# A nanobody against a Mycolicibacterium diguanylate cyclase

A glutamate sits in a helix of this Mycolicibacterium diguanylate cyclase, a negative charge amid leucines and threonines. Our starting nanobody is modelled against that patch. All structures and binding effects here come from prediction, not laboratory experiments.

Target: MTLLHGLTALPVLEWMDVPVLGLARDGTIVFANWAFADMLGHTPELVLTLTYPEIFGPVTDGRSPIAAMQDNADHVVQLAHLDGTAVQAKVGGTLVVAEDELALTSFDDITEQFWVEEL

Starting nanobody: QVQLQESGGGLVQPGGSLRLSCAASGSISSFDGLGWYRQDPGKGRELVALITSDGDTYYAGSVKGRFTISRDNAKNTVYLEMSSLKPEDTAVYYCNARKRPNLLNLVDFWGQGTQVTVSS

Modelled complex:
């Protein structure tokens, strides 16, 4: 799988309302759309300049960042918004492409639903 | 290859202020991110503040509102203005320059570190 397939899909992913993050094999962030960045009060450029552990915290059990993200499918992770508040993001499925060179994960910001459930 | 040299660390009382400087041996305008990290003994490095090439800034929650990162491209220098310092800010502070040489990689260049100690 070449980068050409990823490049063909990039304009669609960038315009989507669904937060999406892309990771390289070593966990480097290689793609973030506006929906993902906006969820955290960031820009895509800022997200691309940060690292996986700076956003999600370190992986402490020896798993790769991709494996940790795959294992979190359908679970909720707590992320930090730029304003200091917590974001509750349900992790979607992880799609691995380009012969394991790229992993794409979607998210669902459920912060409002999370608080309703606690009422 | 860029070399980074921090200065401005030292001993300060709680509530005090310091300004850290990081001089680069080459142009800083080509980096995607410039930042300050700190490290407590026995722990990993923590990102404190980062500024992108477009001027977007990030601050760790523990320093937001007290620290300010800035850059001077003409002087190839990155600054960290630290105010309202607390004992918890005691650490070795490292300057970082971060570059994306290709789509799949992000590379860090580190300074030598400067000690900041906040104690009465």

Numbering is sequential along each chain. Swaps are always in the binder, and each mutant is compared with the parent sequence, the best design so far.

## Y to S at position 58, L to R at 106

Y58 in CDR2 rests on target L46 and L50, and L106 in CDR3 on target T28. Applied to the parent sequence, these swaps are predicted to strongly disfavor binding. No reliable pose emerges, perhaps because both give up hydrophobic packing.

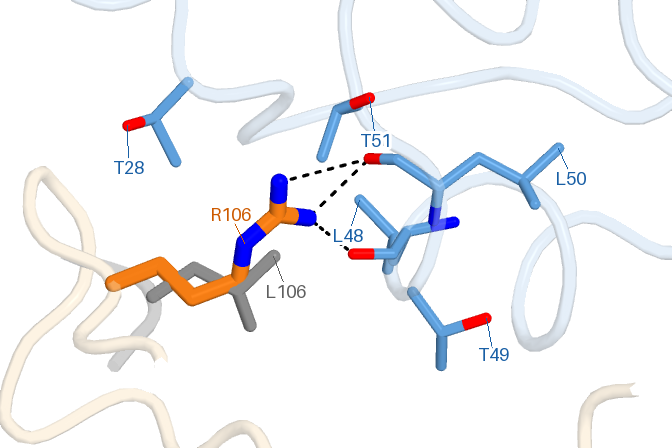
L to R at 106 near target T28 and T49, with the old side chain gray, the new orange and the target blue. Only one of the repeated predictions is pictured each time, with dashes for its possible hydrogen bonds; some don't hold up in repeat predictions, and the text doesn't count them.

## D to G at position 56, P to V at 101

D56 hydrogen-bonds to target T43 and lies near the glutamate, target E45; P101 has no steady contact. This mutant is predicted to fall far short of the parent sequence. Its pose is uncertain: glycine forfeits the side-chain bond, and losing proline may loosen CDR3.

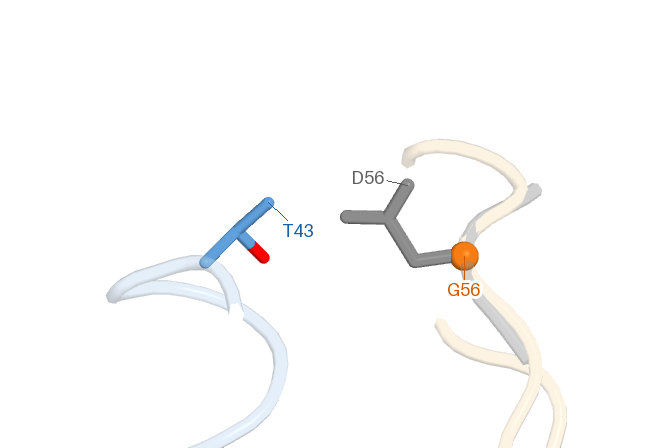
D to G at 56, overlaid on the parent pose beside target T43.

## G to N at position 33, T to Q at 52, D to N at 54, L to H at 106

G33 in CDR1 grazes target T49, T52 meets target L46, D54 faces the like charge of target E45, and L106 contacts target T28. Predicted binding deteriorates sharply, leaving no dependable pose. Any relief from neutralizing D54 may be outweighed by the other swaps.

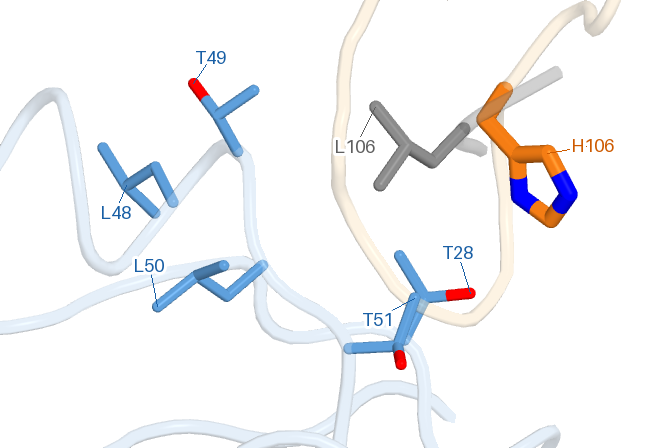
L to H at 106, overlaid on the parent pose near target T28 and T49.

## D to S at position 54, L to F at 103

D54 again sits near target E45, while L103 lies against target L3. With these swaps, predicted affinity climbs, and the mutant becomes the parent sequence.

S54 hydrogen-bonds to target E45 through both backbone and side chain, plausibly turning repulsion into attraction. F103 settles on target L4, and binder D56 gains packing on target T43. Neither swap can take sole credit.

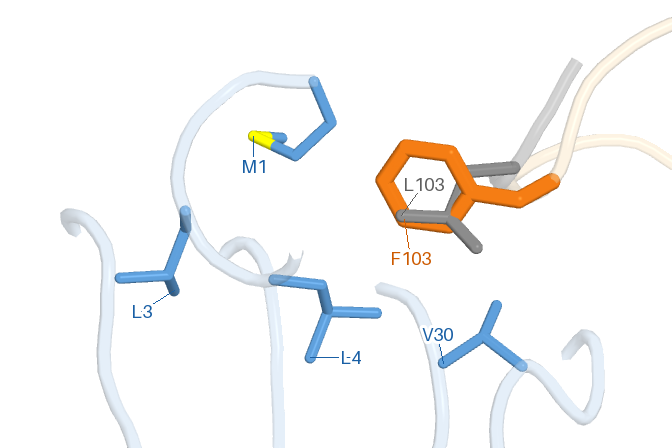
L to F at 103 among target M1, L3, L4 and V30.

## R to I at position 100, F to P at 103, L to Q at 104, L to G at 106

R100 hydrogen-bonds to the backbone of target I29 and L48, and F103 contacts target L4. L104 and L106 only brush the surface around target T28. Together, the swaps heavily disfavor modelled binding. No clear pose remains; isoleucine's side chain cannot donate arginine's hydrogen bonds, which may contribute.

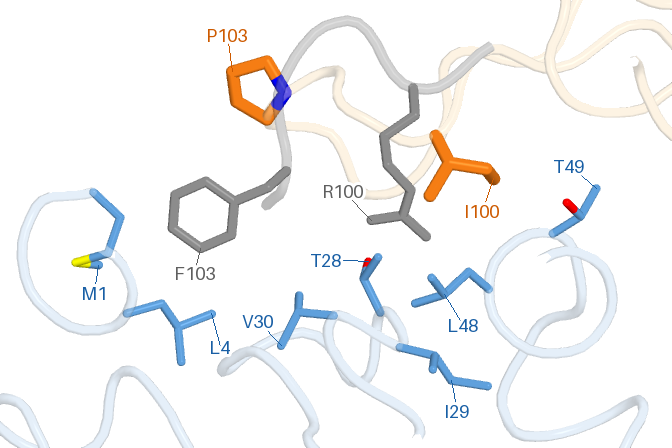
R to I at 100 and F to P at 103, overlaid on the parent pose near target L4, I29 and L48.

## S to Y at position 54, D to V at 56, R to F at 100, L to S at 106

S54, D56 and R100 bond to target E45, T43 and backbone, respectively; L106 makes glancing contact. This mutant is expected to underperform the parent sequence badly. Its placement is unresolved, possibly because three hydrogen-bonding positions change at once.

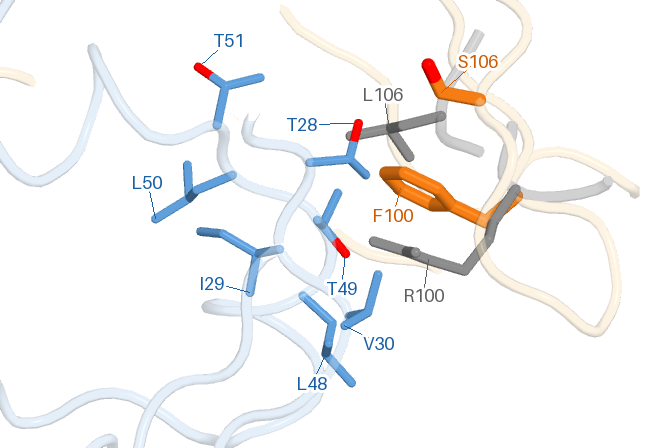
R to F at 100 and L to S at 106, overlaid on the parent pose near target I29, L48 and T49.

## S to G at position 54, Y to D at 58, L to I at 104, L to S at 106

S54 bonds to target E45, Y58 covers target L46 and L50, and both CDR3 leucines skim the surface. Computed binding worsens greatly, with no trustworthy pose. Glycine lacks serine's hydroxyl, and aspartate probably suits a leucine patch poorly.

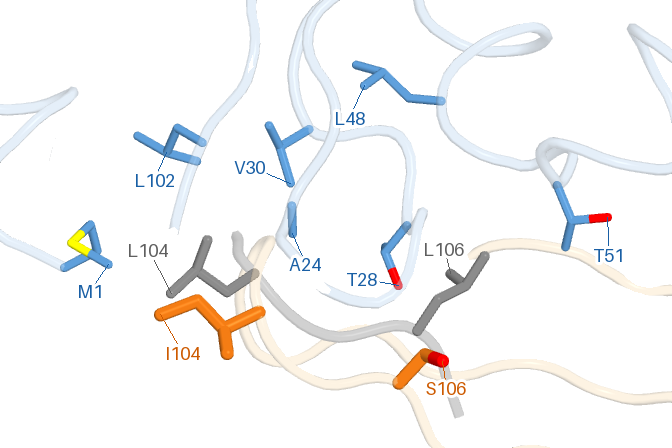
L to I at 104 and L to S at 106, overlaid on the parent pose near target A24, T28 and V30.

## S to R at position 53, S to Y at 54, Y to W at 58, R to F at 100

Both serines bond to target E45, Y58 lies on the target's leucines, and R100 holds its backbone. Predicted affinity plunges and the pose becomes uncertain. Three bulkier residues may crowd CDR2, even though arginine complements glutamate's charge.

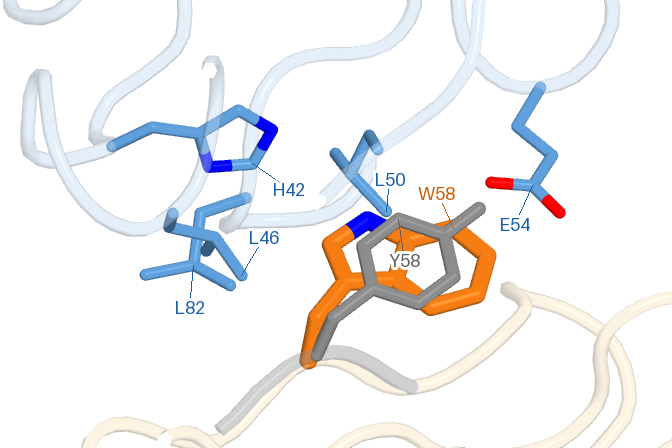
Y to W at 58, overlaid on the parent pose near target H42, L46 and L50.

## T to W at position 57, R to Y at 100, F to Y at 103, L to M at 104

T57 grazes target L46 and L82, R100 bonds to target backbone, F103 meets target L4, and L104 skims target V30. These swaps are predicted to hinder binding severely. Without a firm pose, the loss of R100 is only one suspect.

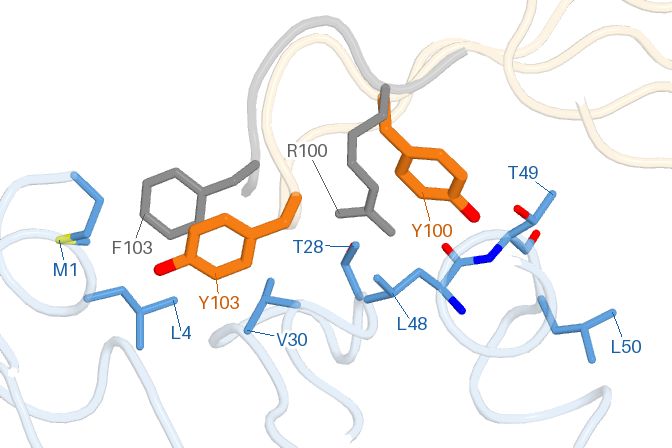
F to Y at 103 and R to Y at 100, overlaid on the parent pose near target L4, V30 and L48.

## L to I at position 50, R to H at 98, R to Y at 100, L to H at 106

Binder L50 presses on target T49, which L106 brushes. R98 bonds to that threonine's backbone and forms a salt bridge with target E54; R100 bonds to target backbone nearby. The mutant trails the parent sequence by a wide predicted margin. No convincing pose appears, plausibly because histidine and tyrosine lack arginine's reach and reliable charge.

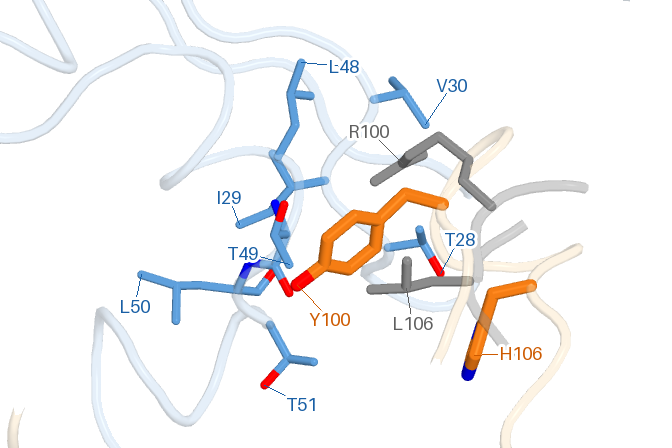
R to Y at 100 and L to H at 106, overlaid on the parent pose near target I29, L48 and T49.

## T to V at position 52, D to E at 56, Y to L at 58, L to Y at 104

T52 lies against target E45, L46 and T49, and D56 bonds to target T43. Y58 covers target L46 and L50, while L104 makes only light contact. Predicted binding improves, giving a new parent sequence.

V52 and L58 keep their predecessors' contacts. E56 adds a bond to target T43's backbone and packing on target L46, probably through its extra length, though it remains near target E45. Y104 reaches target E101. Elsewhere, binder L106 gains packing on target T49, binder L47 and L50 each lose a contact, and S53 now bonds to target E45 through its backbone. The gain belongs to the set.

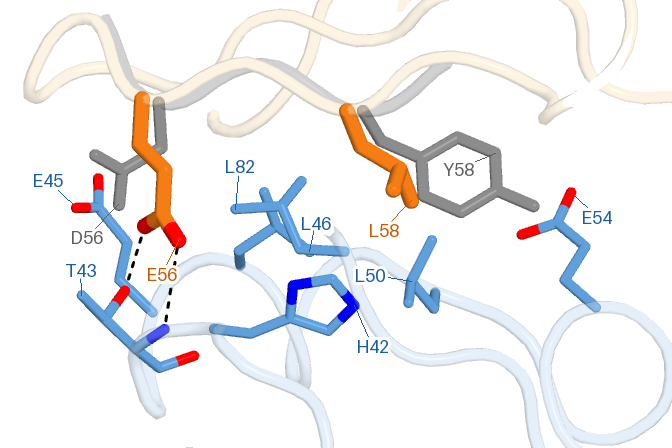
D to E at 56 and Y to L at 58 near target T43, E45, L46 and L50.

## D to G at position 32, R to I at 98, F to N at 103, N to S at 105

D32 and N105 graze target T49 and T28, respectively. R98 pairs with target E54, and F103 nestles against target L4, H5 and V30. Modelled affinity drops steeply, with no settled pose. Losing both a salt bridge and an aromatic contact is a likely cause.

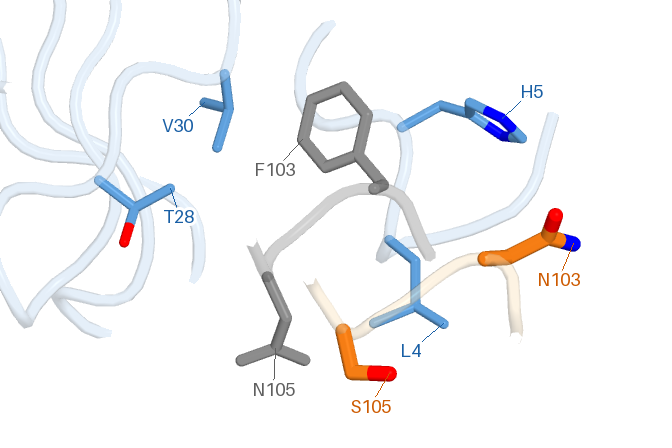
F to N at 103 and N to S at 105, overlaid on the parent pose near target L4, H5, T28 and V30.

## D to N at position 32, G to S at 33, Y to M at 59, V to D at 107

D32 and G33 lightly touch target T49; Y59 and V107 have no steady partner. Applied to the parent sequence, the swaps favor predicted binding and are carried forward.

S33 now packs against target T49, while V52 loses that contact. N32 still grazes it, M59 brushes target L82 and D83, and D107 finds no stable partner. These small shifts do not clearly explain the gain.

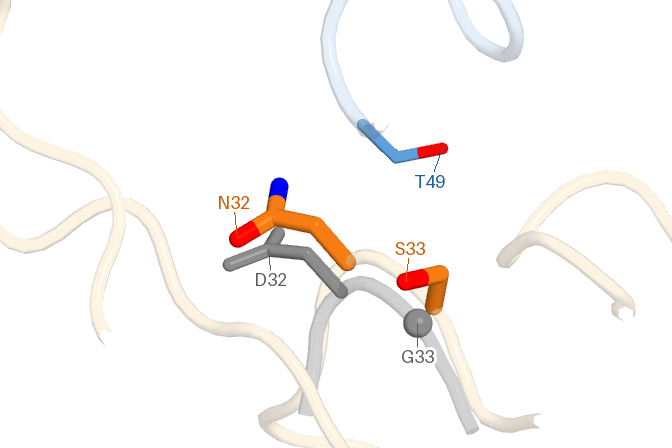
G to S at 33 and D to N at 32 beside target T49.

## L to G at position 50, S to K at 54, R to G at 98, L to Y at 106

Binder L50 and L106 rest on target L46 and T49, respectively; S54 and R98 engage target E45 and E54. This mutant is predicted to bind far more weakly than the parent sequence. Its pose is unreliable, perhaps because the glycines remove both packing and a salt bridge.

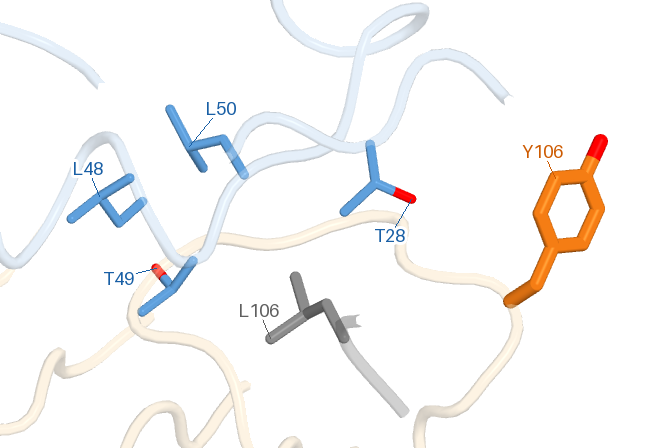
L to Y at 106, overlaid on the parent pose near target T28 and T49.

## S to D at position 54, T to N at 57

S54 bonds to target E45, and T57 skims target H42 and L46. Expected binding deteriorates greatly, without a credible pose. Restoring aspartate probably revives the repulsion, although the starting design tolerates it and the second swap may contribute.

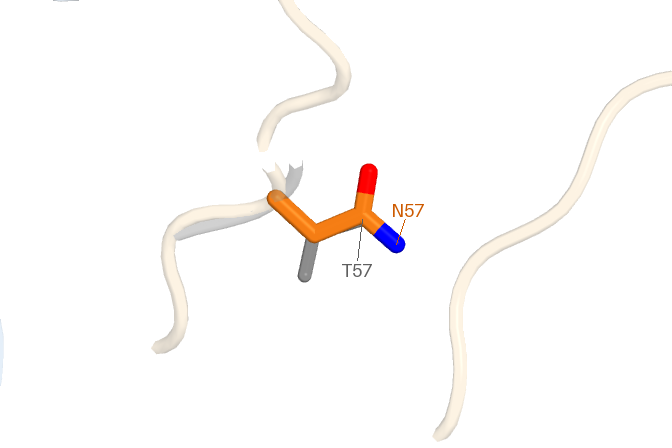
T to N at 57, overlaid on the parent pose, with no target residue close enough to draw.

## S to K at position 53, E to Y at 56, T to H at 57, Y to W at 104

S53's backbone bonds to target E45, and E56 bonds to target H42 and T43. T57 grazes target H42 and L46, and Y104 leans on target E101. Predicted affinity falls sharply and no clear pose forms. Disrupting E56's hydrogen bonds is one possible reason.

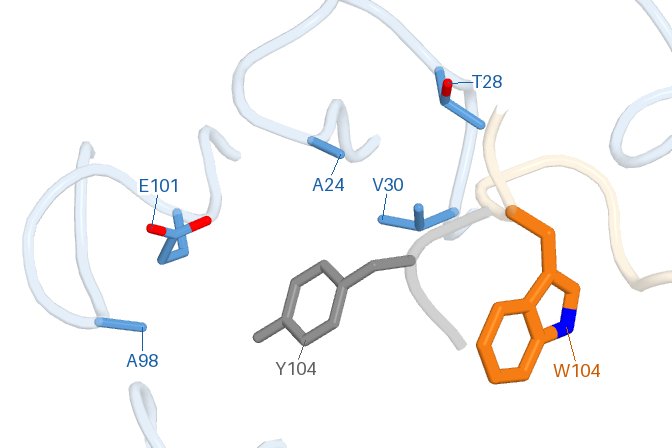
Y to W at 104, overlaid on the parent pose near target V30, A98 and E101.

## The resulting design

The best design combines N32, S33, V52, S54, E56, L58, M59, F103, Y104 and D107. It is predicted to bind far better than the start, with a confidently modelled interface.

Final nanobody: QVQLQESGGGLVQPGGSLRLSCAASGSISSFNSLGWYRQDPGKGRELVALIVSSGETLMAGSVKGRFTISRDNAKNTVYLEMSSLKPEDTAVYYCNARKRPNFYNLDDFWGQGTQVTVSS

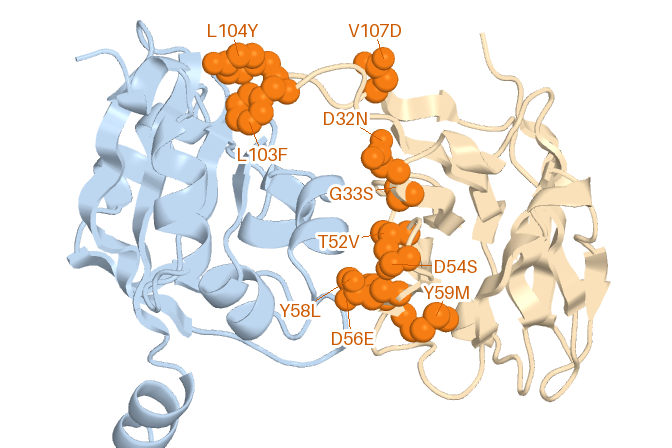
The final complex, with the target pale blue, the binder pale orange and changed side chains as orange spheres.

## What this target wants

The predictions favor small hydroxyl-bearing residues at binder positions 53 and 54, facing target E45, and glutamate at 56, reaching target H42 and T43. Aliphatic side chains at 50, 52 and 58 cover target L46. Arginine at 98 and framework Y37 engage target E54, while arginine at 100 holds the backbone of target I29 and L48.

They also favor phenylalanine at 103, which ends up against target L7, L10 and V30, tyrosine at 104 on target E101, and serine at 33 and leucine at 106 on target T49.

They disfavor replacing either arginine or L106, placing charge or bulk at 54, and putting small polar residues at 58. Because every mutant carries several swaps, these preferences remain inferences from combinations.